Tuning a minibinder against an Enterococcus WxL domain protein

The binder covers a patch of loops and strands on a WxL domain-containing protein from Enterococcus. One part of this surface is a loop rich in glycine and serine, and another is a stretch in which hydrophobic side chains lie among polar ones.

Target sequence: MLFSTVMLGSVNTFAATTPDPSTAETPVTAKLTIPNPTKPTPPTGSEGGGDKEEPITGGFGIAYTPASLSGTADLKTTGNQEISLSHPVSTGTPAVTKYNVGVQDKTRKKDQNWQLKASLSWTGDTNNYMAGTSIKTTDGTVKENIAGVLQTANPSEVSAANTELSIGDTEVEVMNAINGQTMNGVYNYQFQNPKLSIPDVTKVSAGDYTGKINWNLSTTP

Starting sequence of the 92-residue binder: SLYDFVLAAADYVLKNDPNPEPGLPLLYFFLGIVSSEIDRREAENRERRERGEEDEESEADAEETARMRAEFEDFKAKLAGILREWQARVAQ

Folding the sequences together gives this model.
């Protein structure tokens, strides 16, 4: 069998030829997942001890909040009054003086801004005796929680909205993440000295009042 | 120092014990005892200053308390590093 291509035109076949194609592409795909994080541990000892775990199920949510606050006082006859609140006394020591709200954000999403807000509501206050009251706090600071140990937070990630809160019937901002940072942490707002502020005691009847602090975590554009 | 011992023990246990979580309450109890003592001293020094009752002895105690706080904060930072590495291993 004769190889006619080689026999007939081979004189000029030693010239270099342009590769066609000179480039090619291999598709690459990757499927990446984030494992479920460990459930955050609230701070203990003198940094906490009065907070409760929340039923967080993923990498983003409220992880823990103050378990309860209560106080008793004799009403003044006129003017305003502030009533110290605390975690109910237990048989354990030391006394709880610092309270914490934890937000877990381990999503590593760059465009997930969020705000933590708080409001105060009263159950069954049909005569509005608690209208205009607020819970006031001091010494507010944001820290990062690493397995129950509080550390200095990165201020580019999360910051306190205020060092003092006045939590009334309208939501107030507690802390926020508004800088579009990738976050992989548990962020802790700590406060002290919670007090029930009654602006005018002459409008308040003696009685037992039951309320709640409503914590709200929301994303913002 | 006691802090160095606790750091070495925590690091060893967290790297080598497959179930270290039951031991964490002892660590937290230690943190609570130390922080409560420092907090107490700081509160006393603040009250004494506010009443104008400072003397040489109380100023020396305030300086010692400041050193105790700095050492404790440094210890907590190192402990947090160990705990962060542990959490990363558990997540995998």
């Amino acid at each position: 069998m004769l190889f006619s291509t080689v026999m007939l035109g081979s004189v000029n076949t030693f010239a270099a030829t342009t590769p066609d194609p000179s480039t090619a592409e291999t598709p690459v795909t990757a499927k990446l997942t984030i494992p479920n994080p460990t459930k955050p541990t609230p701070p203990t000892g003198s940094e906490g001890g009065g907070d409760k775990e929340e039923p967080i199920t993923g990498g983003f949510g409220i992880a823990y909040t103050p378990a309860s606050l209560s106080g008793t006082a004799d009403l003044k006859t006129t003017g305003n009054q502030e009533i110290s609140l605390s975690h109910p006394v237990s048989t354990g020591t030391p006394a709880v003086t610092k309270y914490n709200v934890g937000v877990q954000d381990k999503t590593r999403k760059k465009d997930q801004n969020w705000q933590l807000k708080a409001s105060l509501s009263w159950t069954g206050d049909t005569n509005n005796y608690m209208a205009g009251t607020s819970i006031k706090t001091t010494d507010g600071t944001v820290k990062e929680n690493i397995a129950g140990v509080l550390q200095t937070a990165n201020p580019s990630e999360v910051s306190a909205a205020n060092t003092e809160l006045s939590i009334g019937d309208t939501e107030v901002e507690v802390m926020n993440a508004i800088n579009g940072q990738t976050m992989n942490g548990v962020y802790n707002y700590q406060f002290q000295n919670p007090k029930l502020s009654i602006p005018d005691v002459t409008k308040v009847s003696a009685g037992d009042y039951t309320g709640k602090i409503n914590w709200n975590l929301s994303t913002t554009p | 120092s006691l802090y160095d011992f606790v750091l070495a023990a925590a690091d060893y246990v967290l790297k080598n014990d497959p179930n270290p979580e039951p031991g964490l309450p002892l660590l937290y109890f230690f943190l609570g005892i130390v922080s409560s003592e420092i907090d107490r001293r700081e509160a006393e020094n603040r009250e004494r200053r506010e009443r104008g009752e400072e003397d040489e002895e109380s100023e020396a105690d305030a300086e010692e308390t400041a050193r105790m706080r700095a050492e404790f904060e440094d210890f907590k930072a190192k402990l947090a590093g160990i705990l962060r590495e542990w959490q990363a291993r558990v997540a995998q």

The binder's second helix faces the target loop around Ser46, and its third helix lies along the target's Glu144 to Gln151. Every structure here is predicted, and every verdict on binding comes from scoring those models, with nothing measured. Each candidate is made from, and compared with, the best design so far, called the parent sequence. Mutations are always in the binder.

What does Y28V+A91D do, given that Tyr28 in helix 2 rests on the target's Thr41 and hydrogen-bonds to its Ala147 backbone, while Ala91 in helix 3 grazes its Pro35? The candidate scores below the parent sequence and is dropped. No reliable complex is predicted. Valine cannot make the tyrosine's hydrogen bond, which is a plausible cost, but either mutation could be responsible.

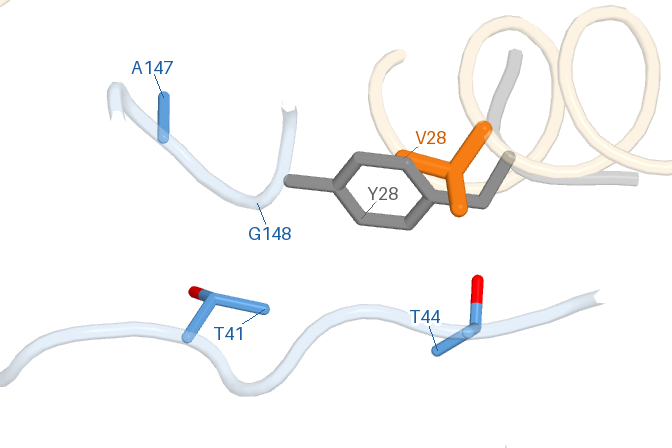
Y28V is shown near target Thr41, Thr44 and Ala147, with the old side chain gray, the new one orange and the target's residues blue. In every panel, a dashed line is a polar contact in that particular model; the text counts only contacts that most of the models share.

Gly32 in helix 2 only brushes the target's Gly45 and Ser46, so how does G32L fare? It is predicted to bind more tightly and becomes the parent sequence. Leu32 settles against both loop residues, probably filling space that glycine leaves empty. The gain comes even though the binder's Asp39 loses its salt bridge to target Lys98.

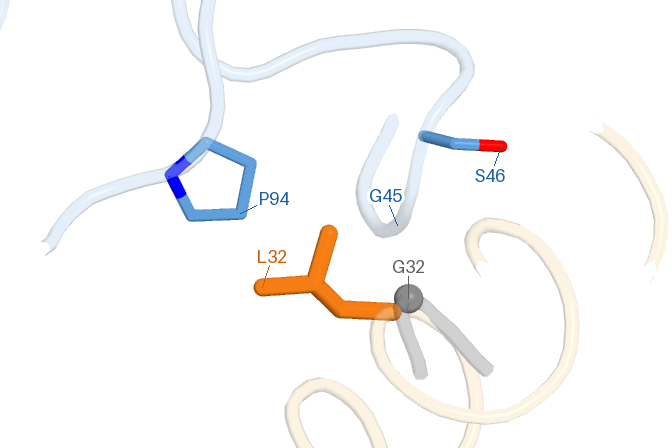
G32L is shown with target Gly45, Ser46 and Pro94.

What follows from L32D+Q87E, which replaces that leucine and also Gln87, a helix 3 residue lying against target Ala147? The candidate scores about level with the parent sequence, which stays. Asp32 keeps contact with target Gly45 and hydrogen-bonds to the backbone and side chain of Ser46, while Glu87 bonds to the target's Ala147 backbone. The binder's Asp39 regains its salt bridge, but it and Ser35 each lose a hydrogen bond to target Ser46, so gains and losses may cancel.

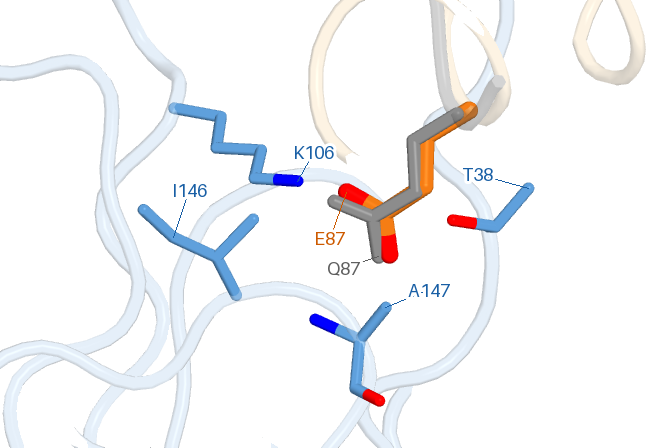
Q87E is shown with target Thr38, Lys106, Ile146 and Ala147.

Ser35 in helix 2 hydrogen-bonds to both the backbone and side chain of target Ser46. What is the effect of S35N? The candidate scores far below the parent sequence, and its position on the target is uncertain. With Leu32 one helical turn away, the longer amide may be unable to take over the serine's bonds.

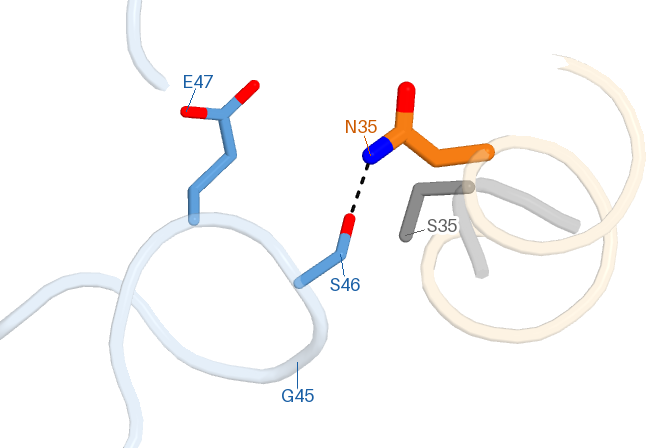
S35N is shown beside target Gly45, Ser46 and Glu47.

How does A77T+V90Y compare, when these helix 3 residues make only glancing contact, Ala77 with target Gln151 and Val90 with target Thr38? Predicted binding is weaker, and no dependable arrangement emerges. Both mutations add bulk, so crowding is possible, though the contacts do not settle the cause.

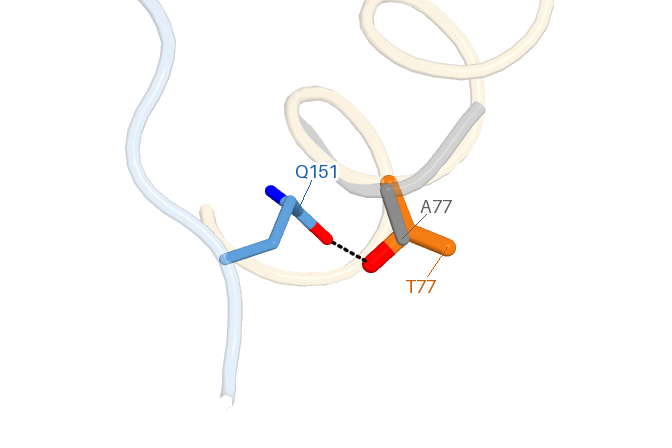
A77T is shown next to target Gln151.

Leu31 in helix 2 lightly touches the target's Thr44, Gly45 and Val149, while Lys76 in helix 3 forms a salt bridge with its Glu47 and leans on Val149. What happens with L31K+K76A? It is predicted to bind far more weakly, with no trustworthy placement. The pair puts a charge near a hydrophobic target residue and removes a long side chain that covers it, and either could hurt.

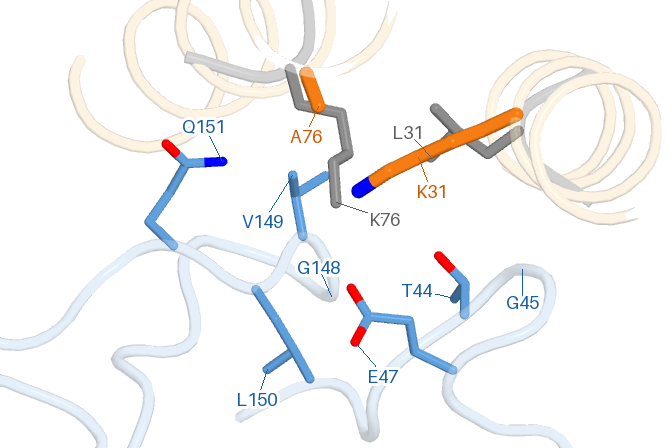
L31K+K76A is laid onto the earlier design's pose, with target Thr44, Gly45, Glu47 and Val149.

And what of L31A+K76Y, at the same two positions beside target Val149? This too scores far below the parent sequence and yields no convincing complex. Alanine offers less hydrophobic surface than leucine, and tyrosine lacks lysine's charge and flexibility. The two candidates suggest that at least one of the original side chains matters, without showing which.

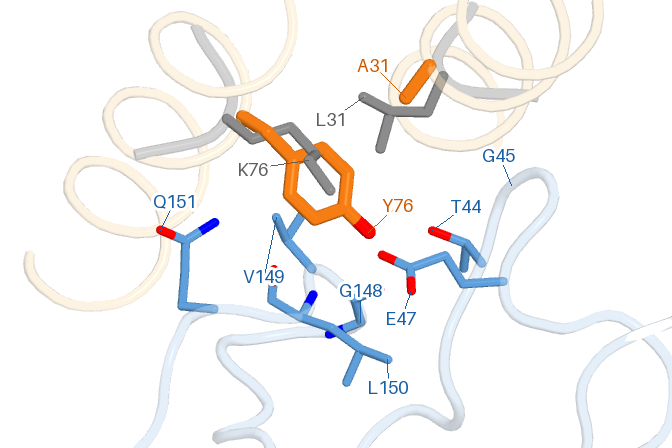
L31A+K76Y is laid onto the earlier design's pose, with target Glu47, Val149, Leu150 and Gln151.

What comes of S35N+E85D, which changes the serine bonded to target Ser46 along with Glu85, a helix 3 residue with no lasting target contact? Binding is predicted to be far weaker, and the binder cannot be placed with confidence. S35N alone does the same in this parent sequence, so it is the likely cause, and E85D offers no rescue.

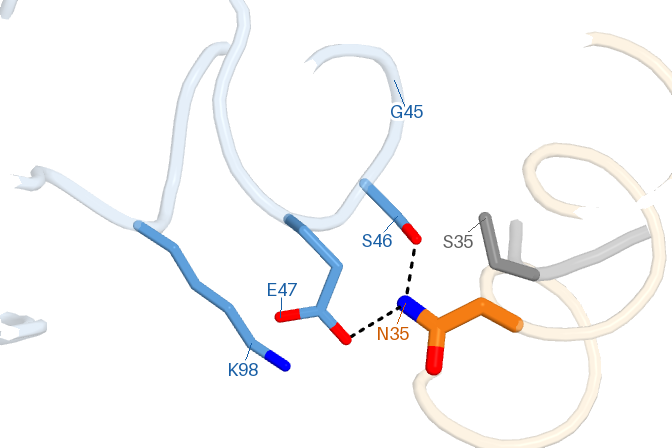
S35N is shown with target Gly45, Ser46, Glu47 and Lys98.

Leu32 lies against target Gly45 and Ser46, and the binder's Ser35 bonds to that same serine. How does L32D+S35N turn out? It scores above the parent sequence and replaces it. Asp32 touches target Gly45 and hydrogen-bonds to the backbone and side chain of Ser46, while Asn35 bonds to the target's Ser46 and Glu47. Elsewhere, Leu31 closes onto target Val149, Asp39 trades its bond to target Ser46 for the salt bridge with Lys98, and Lys76 trades its salt bridge with target Glu47 for a bond to the Leu150 backbone.

Asn35 is thus very costly beside Leu32, yet part of an improvement beside Asp32. A reasonable inference is that aspartate takes over the hold on the loop backbone that Ser35 provided, freeing asparagine to bond further along. Neighbouring mutations need not add up.

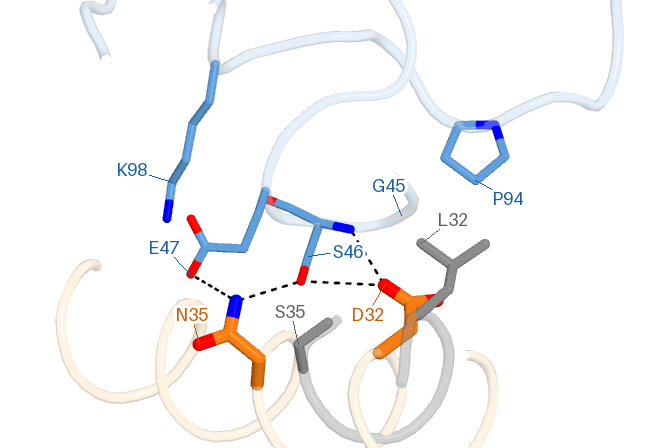
L32D+S35N is shown with target Gly45, Ser46, Glu47, Pro94 and Lys98.

Glu85 still has no steady partner on the target, so what does E85D do alone? Predicted binding is essentially unchanged, and the mutation is not kept. Asp85 also stays clear of the target, so a shorter side chain with the same charge probably matters little here.

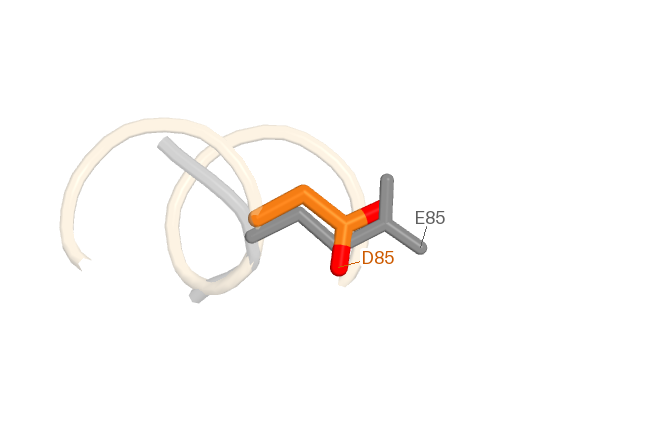
E85D is shown, with no target residue close enough to be drawn.

What about N35H, which replaces the amide bonded to target Ser46 and Glu47? The candidate scores far below the parent sequence, without a well-defined binding mode. Histidine can form hydrogen bonds, but its larger, rigid ring may not present them where this loop needs them.

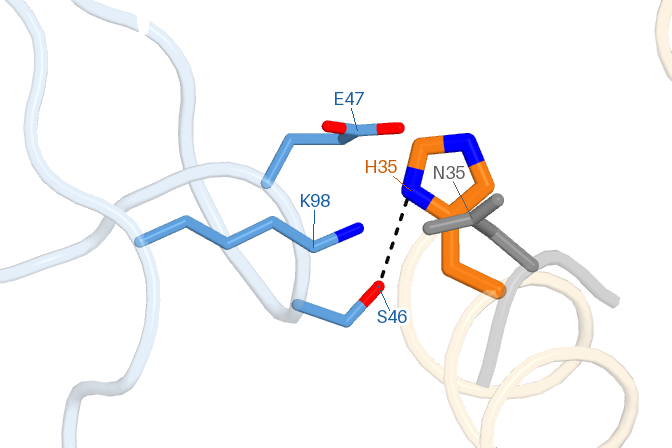
N35H is shown with target Ser46, Glu47 and Lys98.

Asn35 bonds to target Ser46 and Glu47, and Asp39, further along helix 2, pairs with target Lys98. Where does N35E+D39N land? It is predicted to bind far more weakly, and the modelled complex is unreliable. Glu35 may repel the target's Glu47, and neutral Asn39 cannot form the salt bridge, but their shares of the loss cannot be separated.

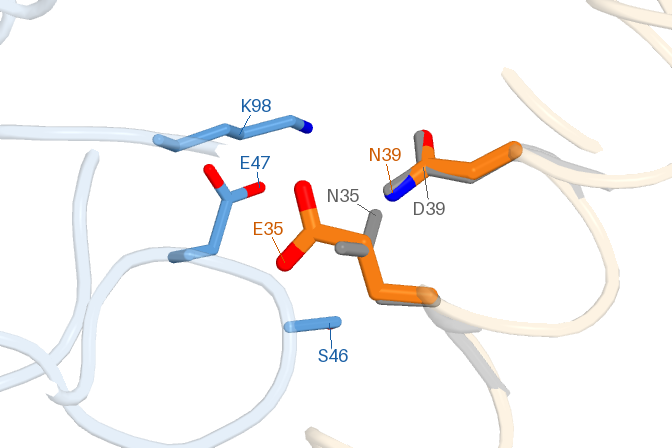
N35E+D39N is laid onto the earlier design's pose, with target Ser46, Glu47 and Lys98.

Ser36 in helix 2 skims target Ser46, while Arg84 in helix 3 forms a salt bridge with target Glu144 and lies across Ile146. What is the result of S36L+R84Y? The candidate scores below the parent sequence. Leu36 now presses on target Ser46 and Tyr84 keeps the Ile146 contact, but the salt bridge is gone. The binder's Ala77 and Ala80 also lose contacts with target Gln151, as does Leu83 with target Val149. A looser helix 3 may outweigh the added packing at the loop, though neither mutation is tested alone.

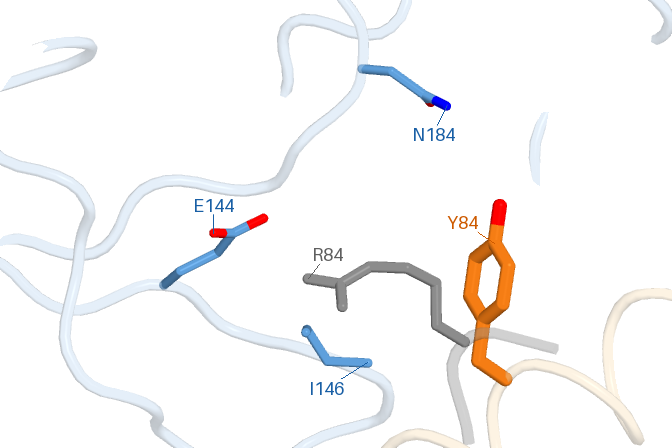
R84Y is shown with target Glu144, Ile146 and Asn184.

How does E73H fare, at a helix 3 position that only just reaches target Gln151 and Thr152? It scores far below the parent sequence, and no credible complex is found. The faint contacts of Glu73 do not explain so large a drop.

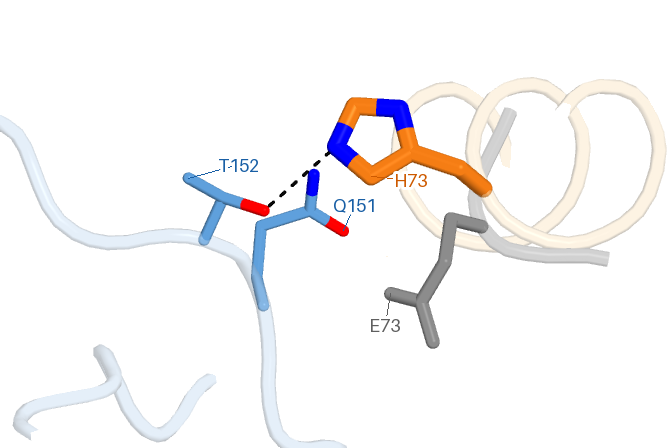
E73H is shown beside target Gln151 and Thr152.

Asp32 sits against target Gly45 and hydrogen-bonds to Ser46. What does D32T bring? Predicted binding is far weaker. Thr32 touches the target's Gly45 and Pro94 but makes no hydrogen bond to Ser46. This fits the idea that, with Asn35 present, position 32 has to hold that target serine.

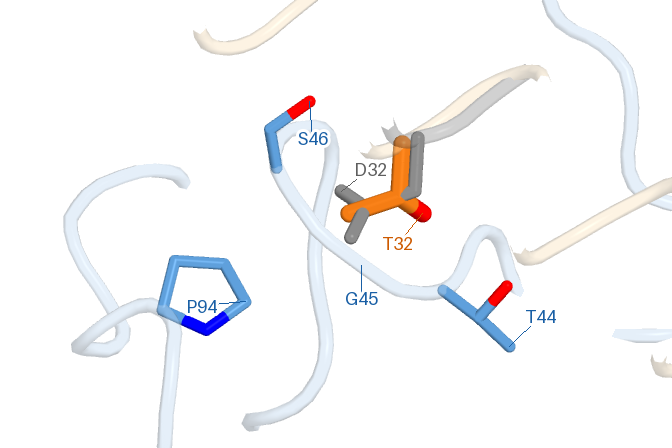
D32T is shown with target Thr44, Gly45, Ser46 and Pro94.

What does Y28V do by itself, in a parent sequence where Tyr28 hydrogen-bonds to the target's Ala147 backbone? The candidate is predicted to bind far more weakly and has no secure placement. This time the loss belongs to position 28 alone, probably because valine has neither the reach nor the hydroxyl of tyrosine.

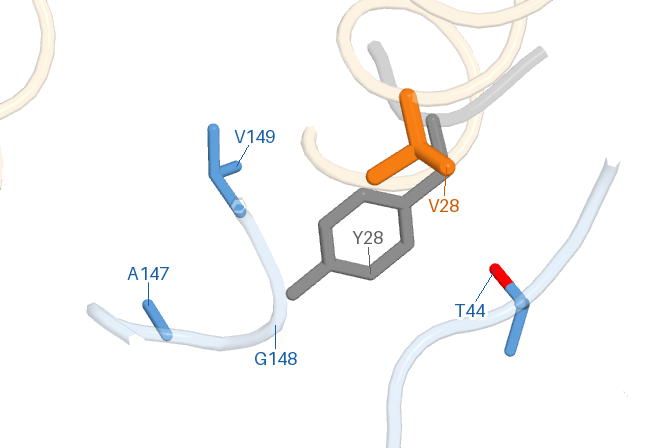
Y28V is shown with target Thr44, Ala147, Gly148 and Val149.

Leu31 now nestles against target Val149, so how does L31W compare? It scores far below the parent sequence, leaving the binder's position in doubt. Tryptophan is hydrophobic too, but its broad ring may not fit a space that suits leucine.

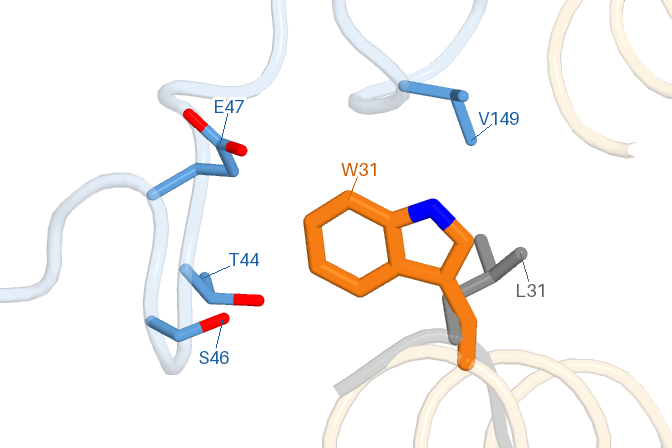
L31W is shown with target Thr44, Ser46, Glu47 and Val149.

Pro25 in helix 2 makes no consistent contact with the target. What happens with P25A? The candidate is predicted to bind more tightly and becomes the parent sequence. Ala25 has no steady contact either, and the one new feature, the binder's Asp39 nearing the like-charged target Glu47, would not be expected to help. The contacts do not explain the gain, although alanine favors a helix more than proline does and may steady helix 2.

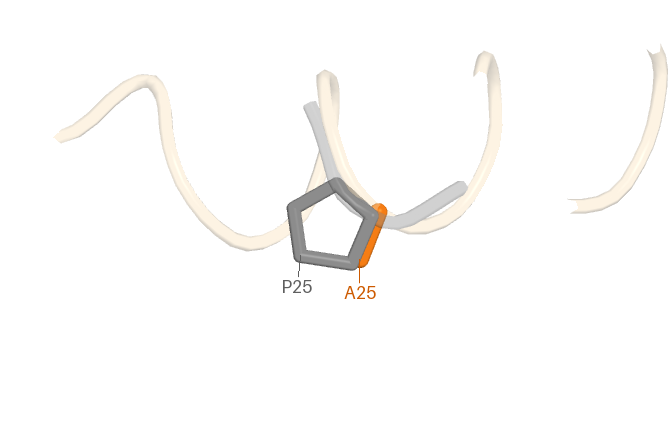
P25A is shown, with no target residue near enough to be drawn.

This last candidate is the best overall. It differs from the start by P25A+G32D+S35N, scores far above it, and has a confidently predicted interface.

Final sequence: SLYDFVLAAADYVLKNDPNPEPGLALLYFFLDIVNSEIDRREAENRERRERGEEDEESEADAEETARMRAEFEDFKAKLAGILREWQARVAQ

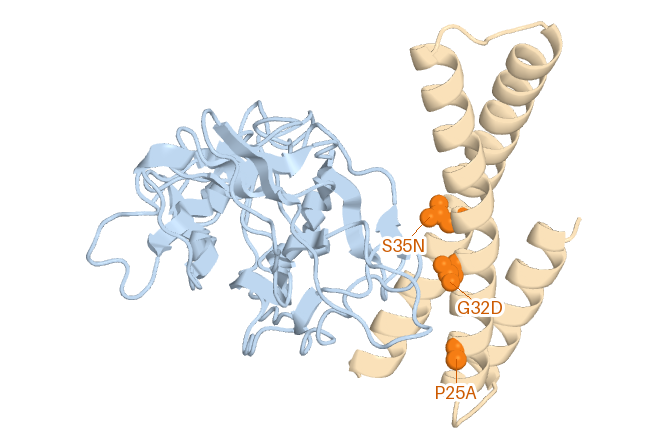
The whole final complex is shown with the target pale blue, the binder pale orange and the side chains changed by P25A+G32D+S35N as orange spheres.

At the target's Gly45 to Glu47 loop, the predictions favor short polar side chains chosen as a pair: Asp32 to hydrogen-bond with target Ser46, and Asn35 to link that serine with Glu47. Nearby, the binder's acidic Asp39 pairs with target Lys98. Against the target's Ile146, Ala147 and Val149, the favored design has a tyrosine at 28 that reaches the backbone, leucines at 31 and 83, and Gln87. Long basic side chains flank this patch, with Arg84 pairing with target Glu144 and Lys76 lying over target Val149 and bonding to the Leu150 backbone. The small Ala77 and Ala80 sit against target Gln151. Positions 80 and 83 are never varied, and 39, 76, 77, 84 and 87 change only in pairs, so their roles are less certain.

Away from the contacts, the predictions prefer alanine to proline at binder position 25. They argue against Asn35 without Asp32, valine at 28, tryptophan at 31, and histidine at 35 or 73, and they suggest caution before giving up the charged side chains at 39, 76 and 84.